# A minibinder on the helix and strands of a GIY-YIG domain

The starting design was a 63-residue helical minibinder, modelled with its first and third helices against a GIY-YIG domain-containing protein from a Marinilabiliales bacterium. All structures and binding outcomes here were computed, and none was measured.

Target sequence: MKTMYVYILQCNDSTYYTGVTNDIERRLAEHSSGVNKTCYTYKRRPVKLLFFESYSDAVIAIEYEKKIKRWSRRKKEALIKGEYESLPKLSKKHFKS

Starting design: QELTPEQKEIIIRQLALIALRAMRAKGLMKPSNLRRLRRAFSRARRNADVKFFIREIEEILNQ

The binder's first helix laid Ile11 on target Leu28, and Leu15 and Ile18 along the target strand from Leu49 to Phe52. Binder Gln14 and Arg21 hydrogen-bonded to the target backbone nearby. From the third helix, Ile54 and Ile57 also met target Phe52, while Glu58 reached target Tyr5. Binder Lys8 and Lys51 both formed salt bridges with target Glu25, and Lys51 paired with target Asp23 as well.

## The first helix and the N-terminal loop

The swap Q14S was predicted to weaken binding. Serine kept the hydrogen bond that glutamine had made to the backbone of target Leu49, and it packed against that residue too. Farther away, however, binder Lys8 and Lys51 lost their salt bridges to target Glu25. That loss may have been the cost, although the local contacts did not show why it happened.

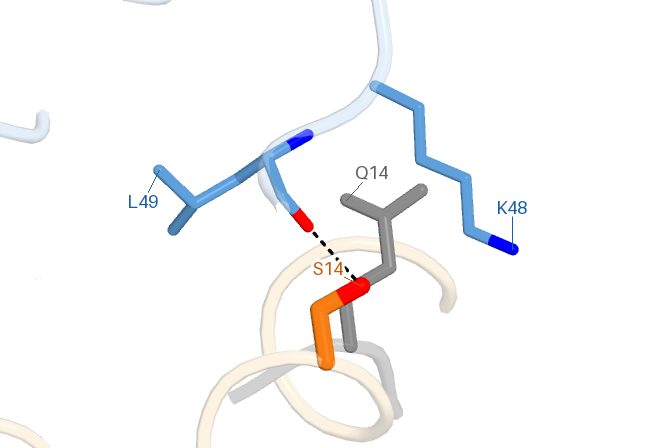
Q14S beside target Lys48 and Leu49, with the old side chain in gray, the new one in orange and target residues in blue. The close-ups each come from a single predicted structure, whose polar contacts are dashed; the description keeps to bonds found in a majority of the models.

A variant combining Q1P and E2S scored above the starting design and became the parent sequence. Gln1 had only grazed the target, whereas proline settled against Ala29, Glu30 and Ser33 on the target helix. Position 2 stayed at the fringe of target Ala29. A compact, rigid ring plausibly suited this surface better than a mobile amide, but neither swap was tested alone.

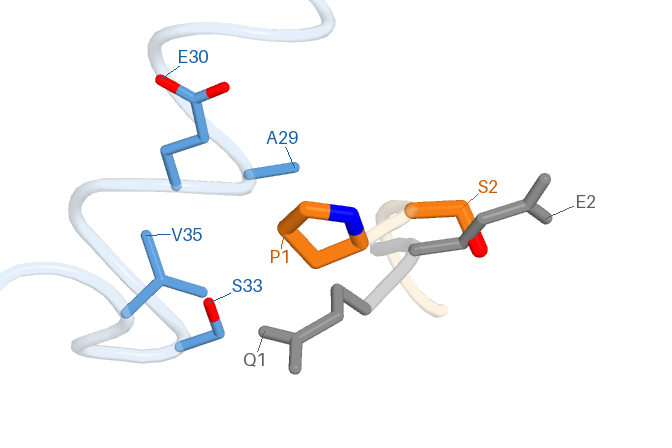
Q1P and E2S near target Ala29, Glu30, Ser33 and Val35.

Together, I11Y and L15R were strongly disfavored by the calculation. In the parent sequence, Ile11 had covered target Leu28, and Leu15 had rested on target Leu49 and Phe52. The variant could not be placed reliably at all. A bulky ring and a charge probably fitted this nonpolar patch poorly, though their effects could not be separated.

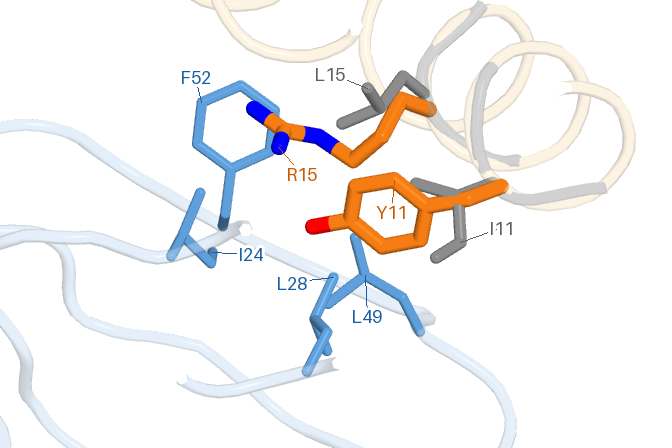
I11Y and L15R laid onto the parent's pose, with target Ile24, Leu28, Leu49 and Phe52.

With Q14E and I18D, the design was far less likely to bind, by the model. Gln14 had touched target Lys48 and bonded to the Leu49 backbone, while Ile18 had spanned target Leu49 through Phe52. No dependable arrangement emerged for the variant. Burying aspartate against a hydrophobic strand would be expensive, but the new glutamate may also have contributed.

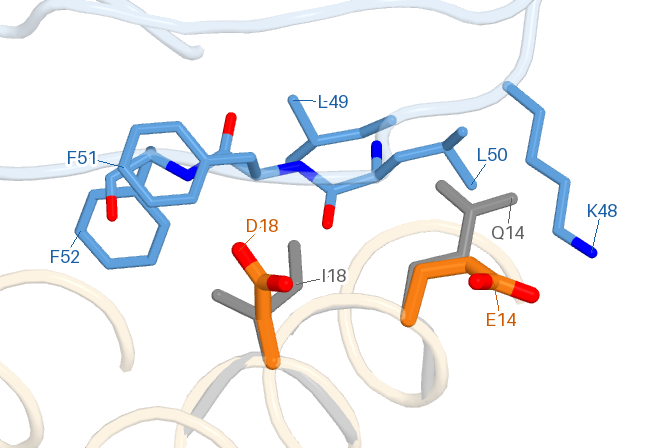
Q14E and I18D superimposed on the parent's pose, along target Lys48 to Phe52.

## The third helix and the binder's loops

The pair K51F and E58Y scored far below the parent sequence. It removed the lysine that had paired with target Asp23 and Glu25, along with the glutamate that had hydrogen-bonded to target Tyr5, and the binder's position became uncertain. Aromatic rings were apparently poor substitutes for these polar contacts at one or both sites.

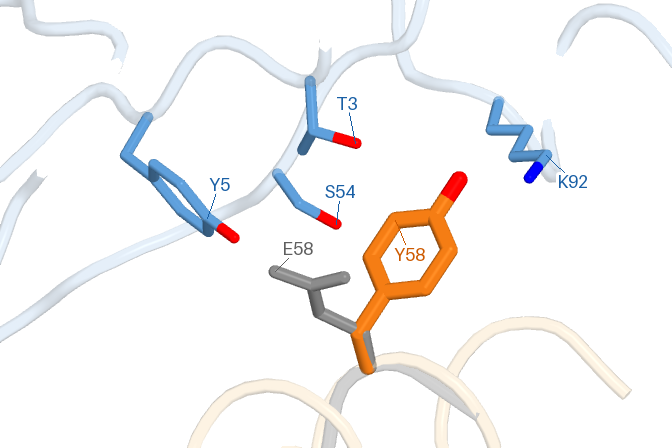
E58Y laid onto the parent's pose, near target Thr3, Tyr5, Ser54 and Lys92.

In the N-terminal loop, L3F was predicted to weaken binding greatly. Leucine had fitted against Glu25 and Ala29 of the target helix, but with phenylalanine the model found no convincing placement. The larger, flat ring may have been unable to sit in the same space, despite being hydrophobic too.

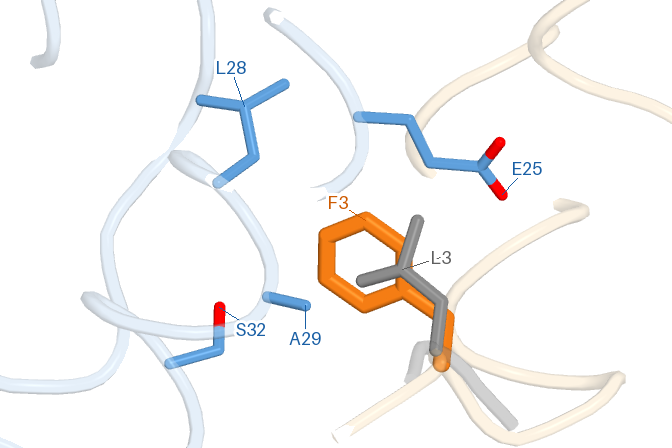
L3F beside target Glu25, Leu28, Ala29 and Ser32.

Swapping the binder's own Leu28, as L28N, left predicted binding essentially unchanged. Neither side chain made a lasting contact with the target from this loop, so the added polarity presumably had little to act on. The swap was not kept.

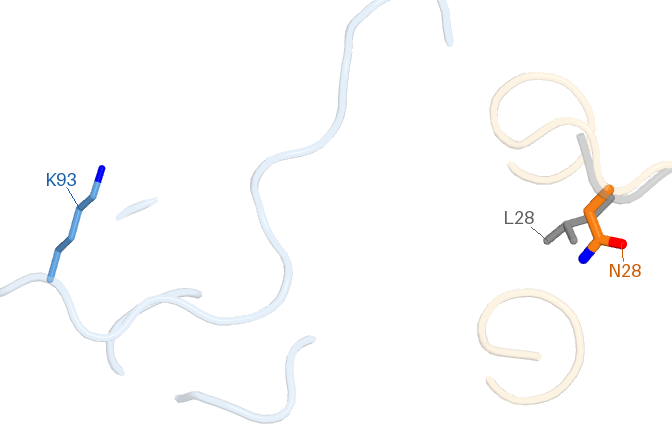
Binder L28N, shown with target Lys93.

The calculation heavily disfavored I57E. Isoleucine had leaned on target Phe52, whereas glutamate found no consistent partner, and the binder adopted a different pose. A carboxylate beside the aromatic ring likely made the original arrangement costly.

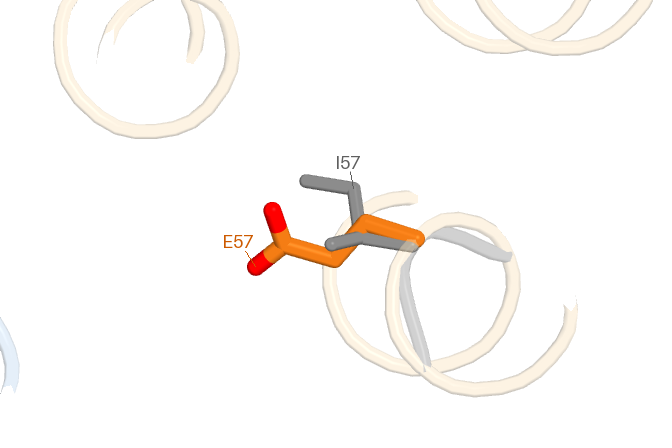
I57E with the old binder laid onto the new pose and no target residue close enough to draw.

Back in the binder loop, L28D scored about level with the parent sequence and was not carried forward. Aspartate, like leucine and asparagine, held no stable contact with the target. An acid thus seemed tolerable at a position outside the interface.

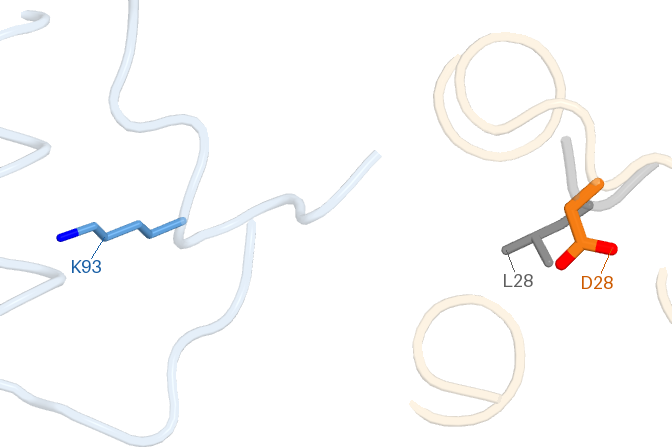
Binder L28D, shown with target Lys93.

L3V made binding much less likely, by the model. Valine still touched target Glu25 and Ala29, and binder Gln7, Ile11 and Gln14 even picked up contacts. However, binder Pro1 lost its packing against target Ala29 and Ser33, and binder Leu15 came away from target Leu49. Taken with the phenylalanine result, this suggested that leucine's particular length and shape helped seat the residues around it.

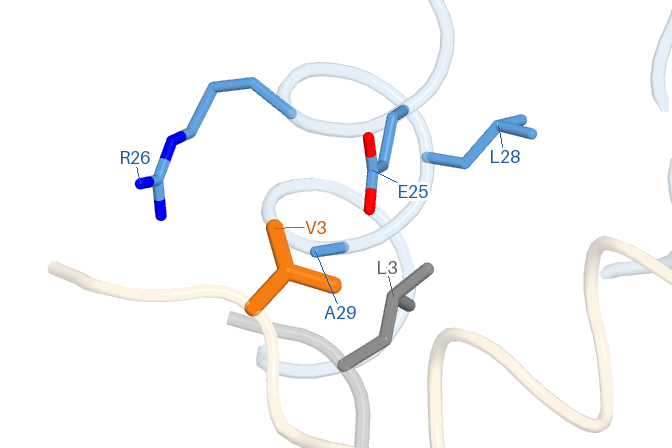
L3V against target Glu25, Arg26, Leu28 and Ala29.

## The target strands and the rim of the site

A variant carrying Q14H and I18R scored far below the parent sequence. Histidine kept the bond to the target Leu49 backbone, added one to target Glu83 and packed against several hydrophobic residues. Arginine formed salt bridges with target Glu53 and Glu83 in place of isoleucine's packing along the strand. The pose shifted, and binder Pro1, Leu15 and Ala25 gave up contacts while others appeared. The new interactions looked attractive, but seemingly did not repay the loss of the original fit.

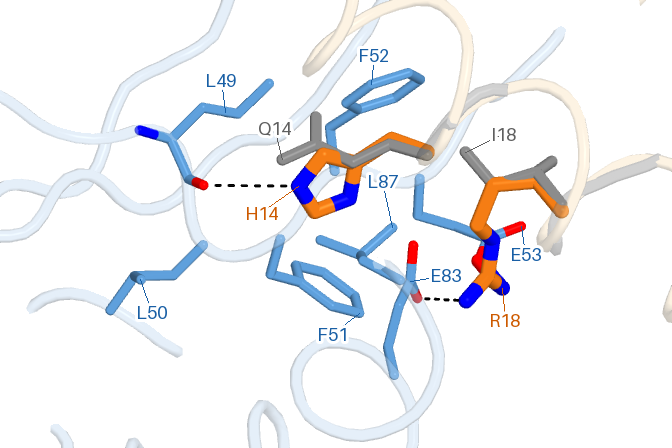
Q14H and I18R with the old binder laid onto the new pose, among target Leu49 to Glu53, Glu83 and Leu87.

E58R was predicted to strengthen binding, and it joined Q1P and E2S in the parent sequence. Arginine preserved glutamate's packing against target Tyr5 and Ser54, exchanged the Tyr5 hydrogen bond for one to target Thr3, and lay against Thr3 as well. No salt bridge appeared, so the benefit may have come from the longer reach of the side chain.

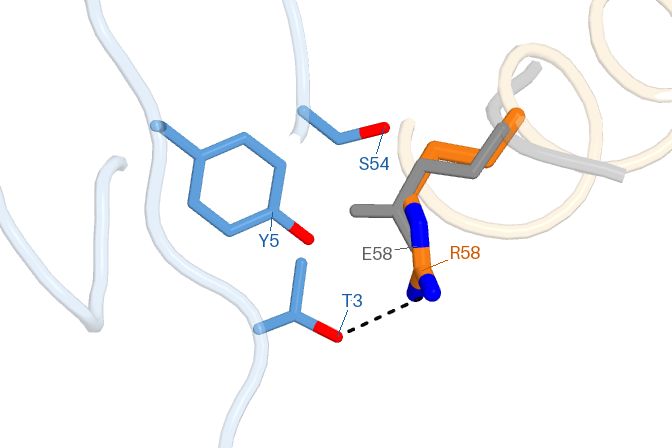
E58R beside target Thr3, Tyr5 and Ser54.

At the same position, R58Y was sharply disfavored by the calculation. Tyrosine retained only the contact with target Ser54, giving up Thr3 and Tyr5, and binder Ile54 lost target Phe52. Glutamate and arginine had both offered a flexible stem with a polar tip, which a rigid ring probably could not imitate.

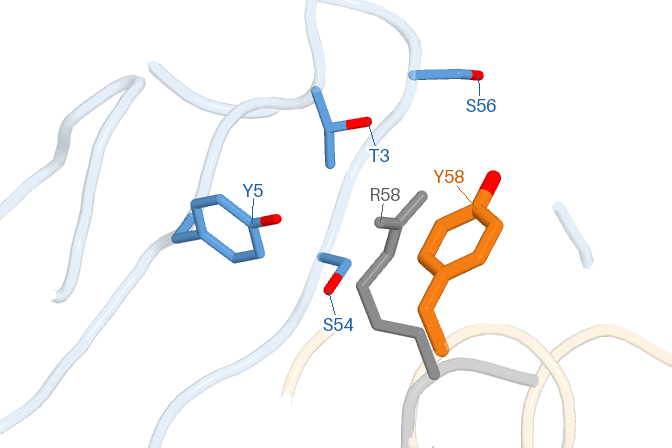
R58Y near target Thr3, Tyr5, Ser54 and Ser56.

Combining P1Y with K51R gave a variant that scored below the parent sequence. Arginine maintained the salt bridges to target Asp23 and Glu25 and added a backbone hydrogen bond to Glu25. Tyrosine touched target Ser33 and Val35 but lacked proline's contacts with Ala29 and Glu30. The contacts pointed to position 1 as the likelier cause, though no variant isolated it.

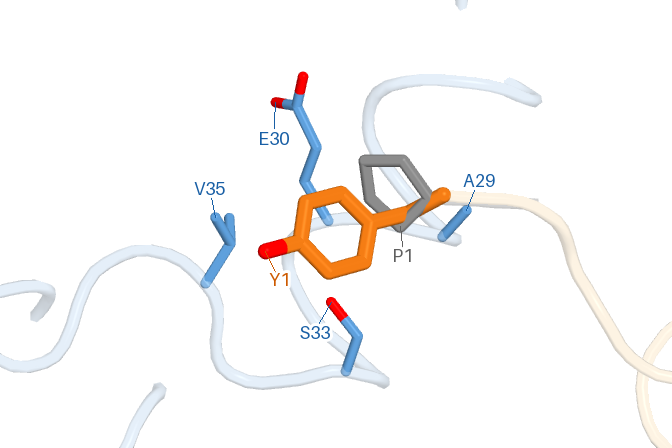
P1Y beside target Ala29, Glu30, Ser33 and Val35.

## The first helix along the strand edge

By the model, I18Y left the design far less likely to bind. Where isoleucine had nestled against target Leu49 through Phe52, tyrosine yielded no trustworthy complex. Because this swap came alone, it showed that position 18 was sensitive in itself. A need for a compact aliphatic side chain would also fit the earlier variants containing aspartate and arginine.

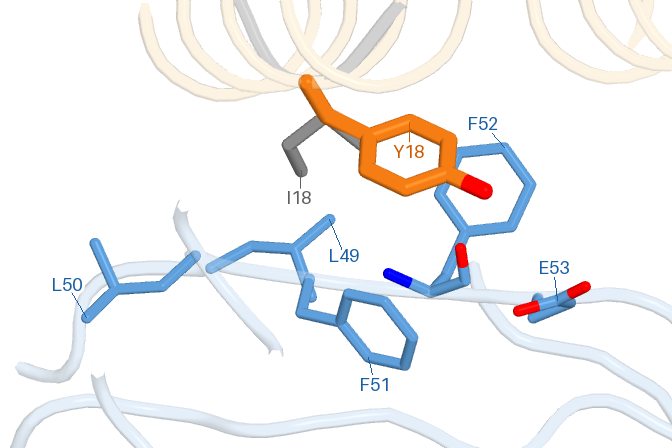
I18Y laid onto the parent's pose, along target Leu49 to Glu53.

R21K was predicted to weaken binding. Arginine had hydrogen-bonded to the backbones of target Leu50 and Ile80, while lysine merely brushed Ile80. Binder Ile54 also slipped off target Phe52. Since the charge was the same, the difference probably lay in the guanidinium group, whose spread of donors can bridge separate backbone carbonyls.

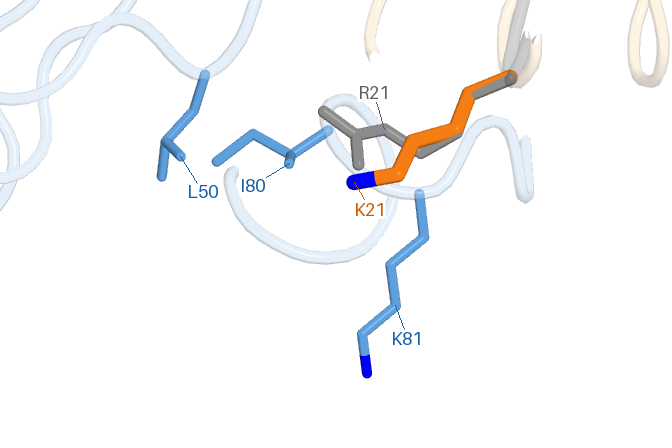
R21K near target Leu50, Ile80 and Lys81.

The calculation favored A22K, and the swap was kept. Alanine had made no persistent contact, but lysine reached the backbone of target Phe52 with a hydrogen bond and formed a salt bridge with target Glu53. Binder Arg58 gained a hydrogen bond to target Ser54, while binder Ile57 lost its contact with Phe52. Unlike Arg18 earlier, Lys22 engaged Glu53 with Ile18 still in place, which may explain why it helped.

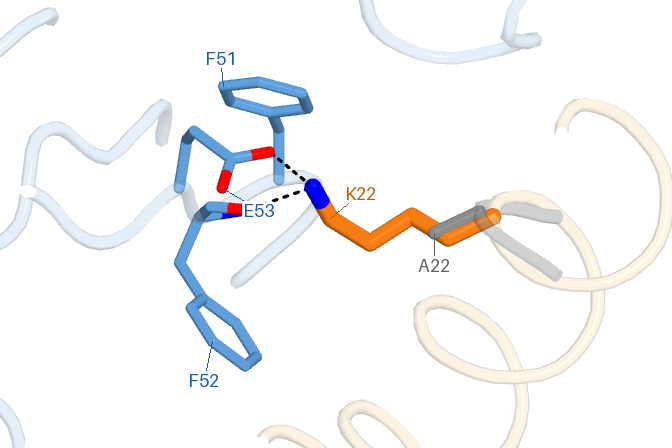
A22K beside target Phe51, Phe52 and Glu53.

## The interface as a whole

The best design carried Q1P, E2S, A22K and E58R. It scored far above the starting design, and its interface was predicted with confidence.

Final design: PSLTPEQKEIIIRQLALIALRKMRAKGLMKPSNLRRLRRAFSRARRNADVKFFIREIREILNQ

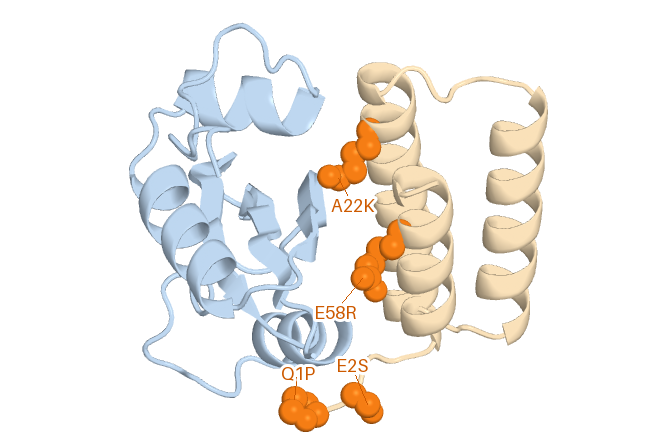
The final complex, with the target in pale blue, the binder in pale orange and side chains changed from the start as orange spheres.

The predictions favored an aliphatic center, with binder Ile11, Leu15, Ile18 and Ile54 covering target Ile24, Leu28 and the strand from Leu49 to Phe52. Variants that brought charges or tyrosine into binder positions 11, 15 or 18 all fared much worse, although most carried paired swaps. Glutamate was also disfavored at position 57, even though Ile57 no longer held a steady contact in the final model. Against the target helix, leucine was preferred at binder position 3 over both a smaller and a larger side chain, and the Pro1 and Ser2 pair improved on the original terminus.

Around that center, the predictions favored long, flexible polar side chains: binder Gln14 at the target strand's backbone, Lys8 and Lys51 at the acidic patch around target Glu25, Lys22 at target Glu53, and Arg58 across target Thr3, Tyr5 and Ser54. Arginine was preferred to lysine at position 21, though its contacts did not persist in the final interface. Aromatic replacements at the rim were disfavored, and binder position 28 was indifferent to the swaps tried. By the model, the best course was to add polar contacts at the edge while preserving the central hydrophobic packing.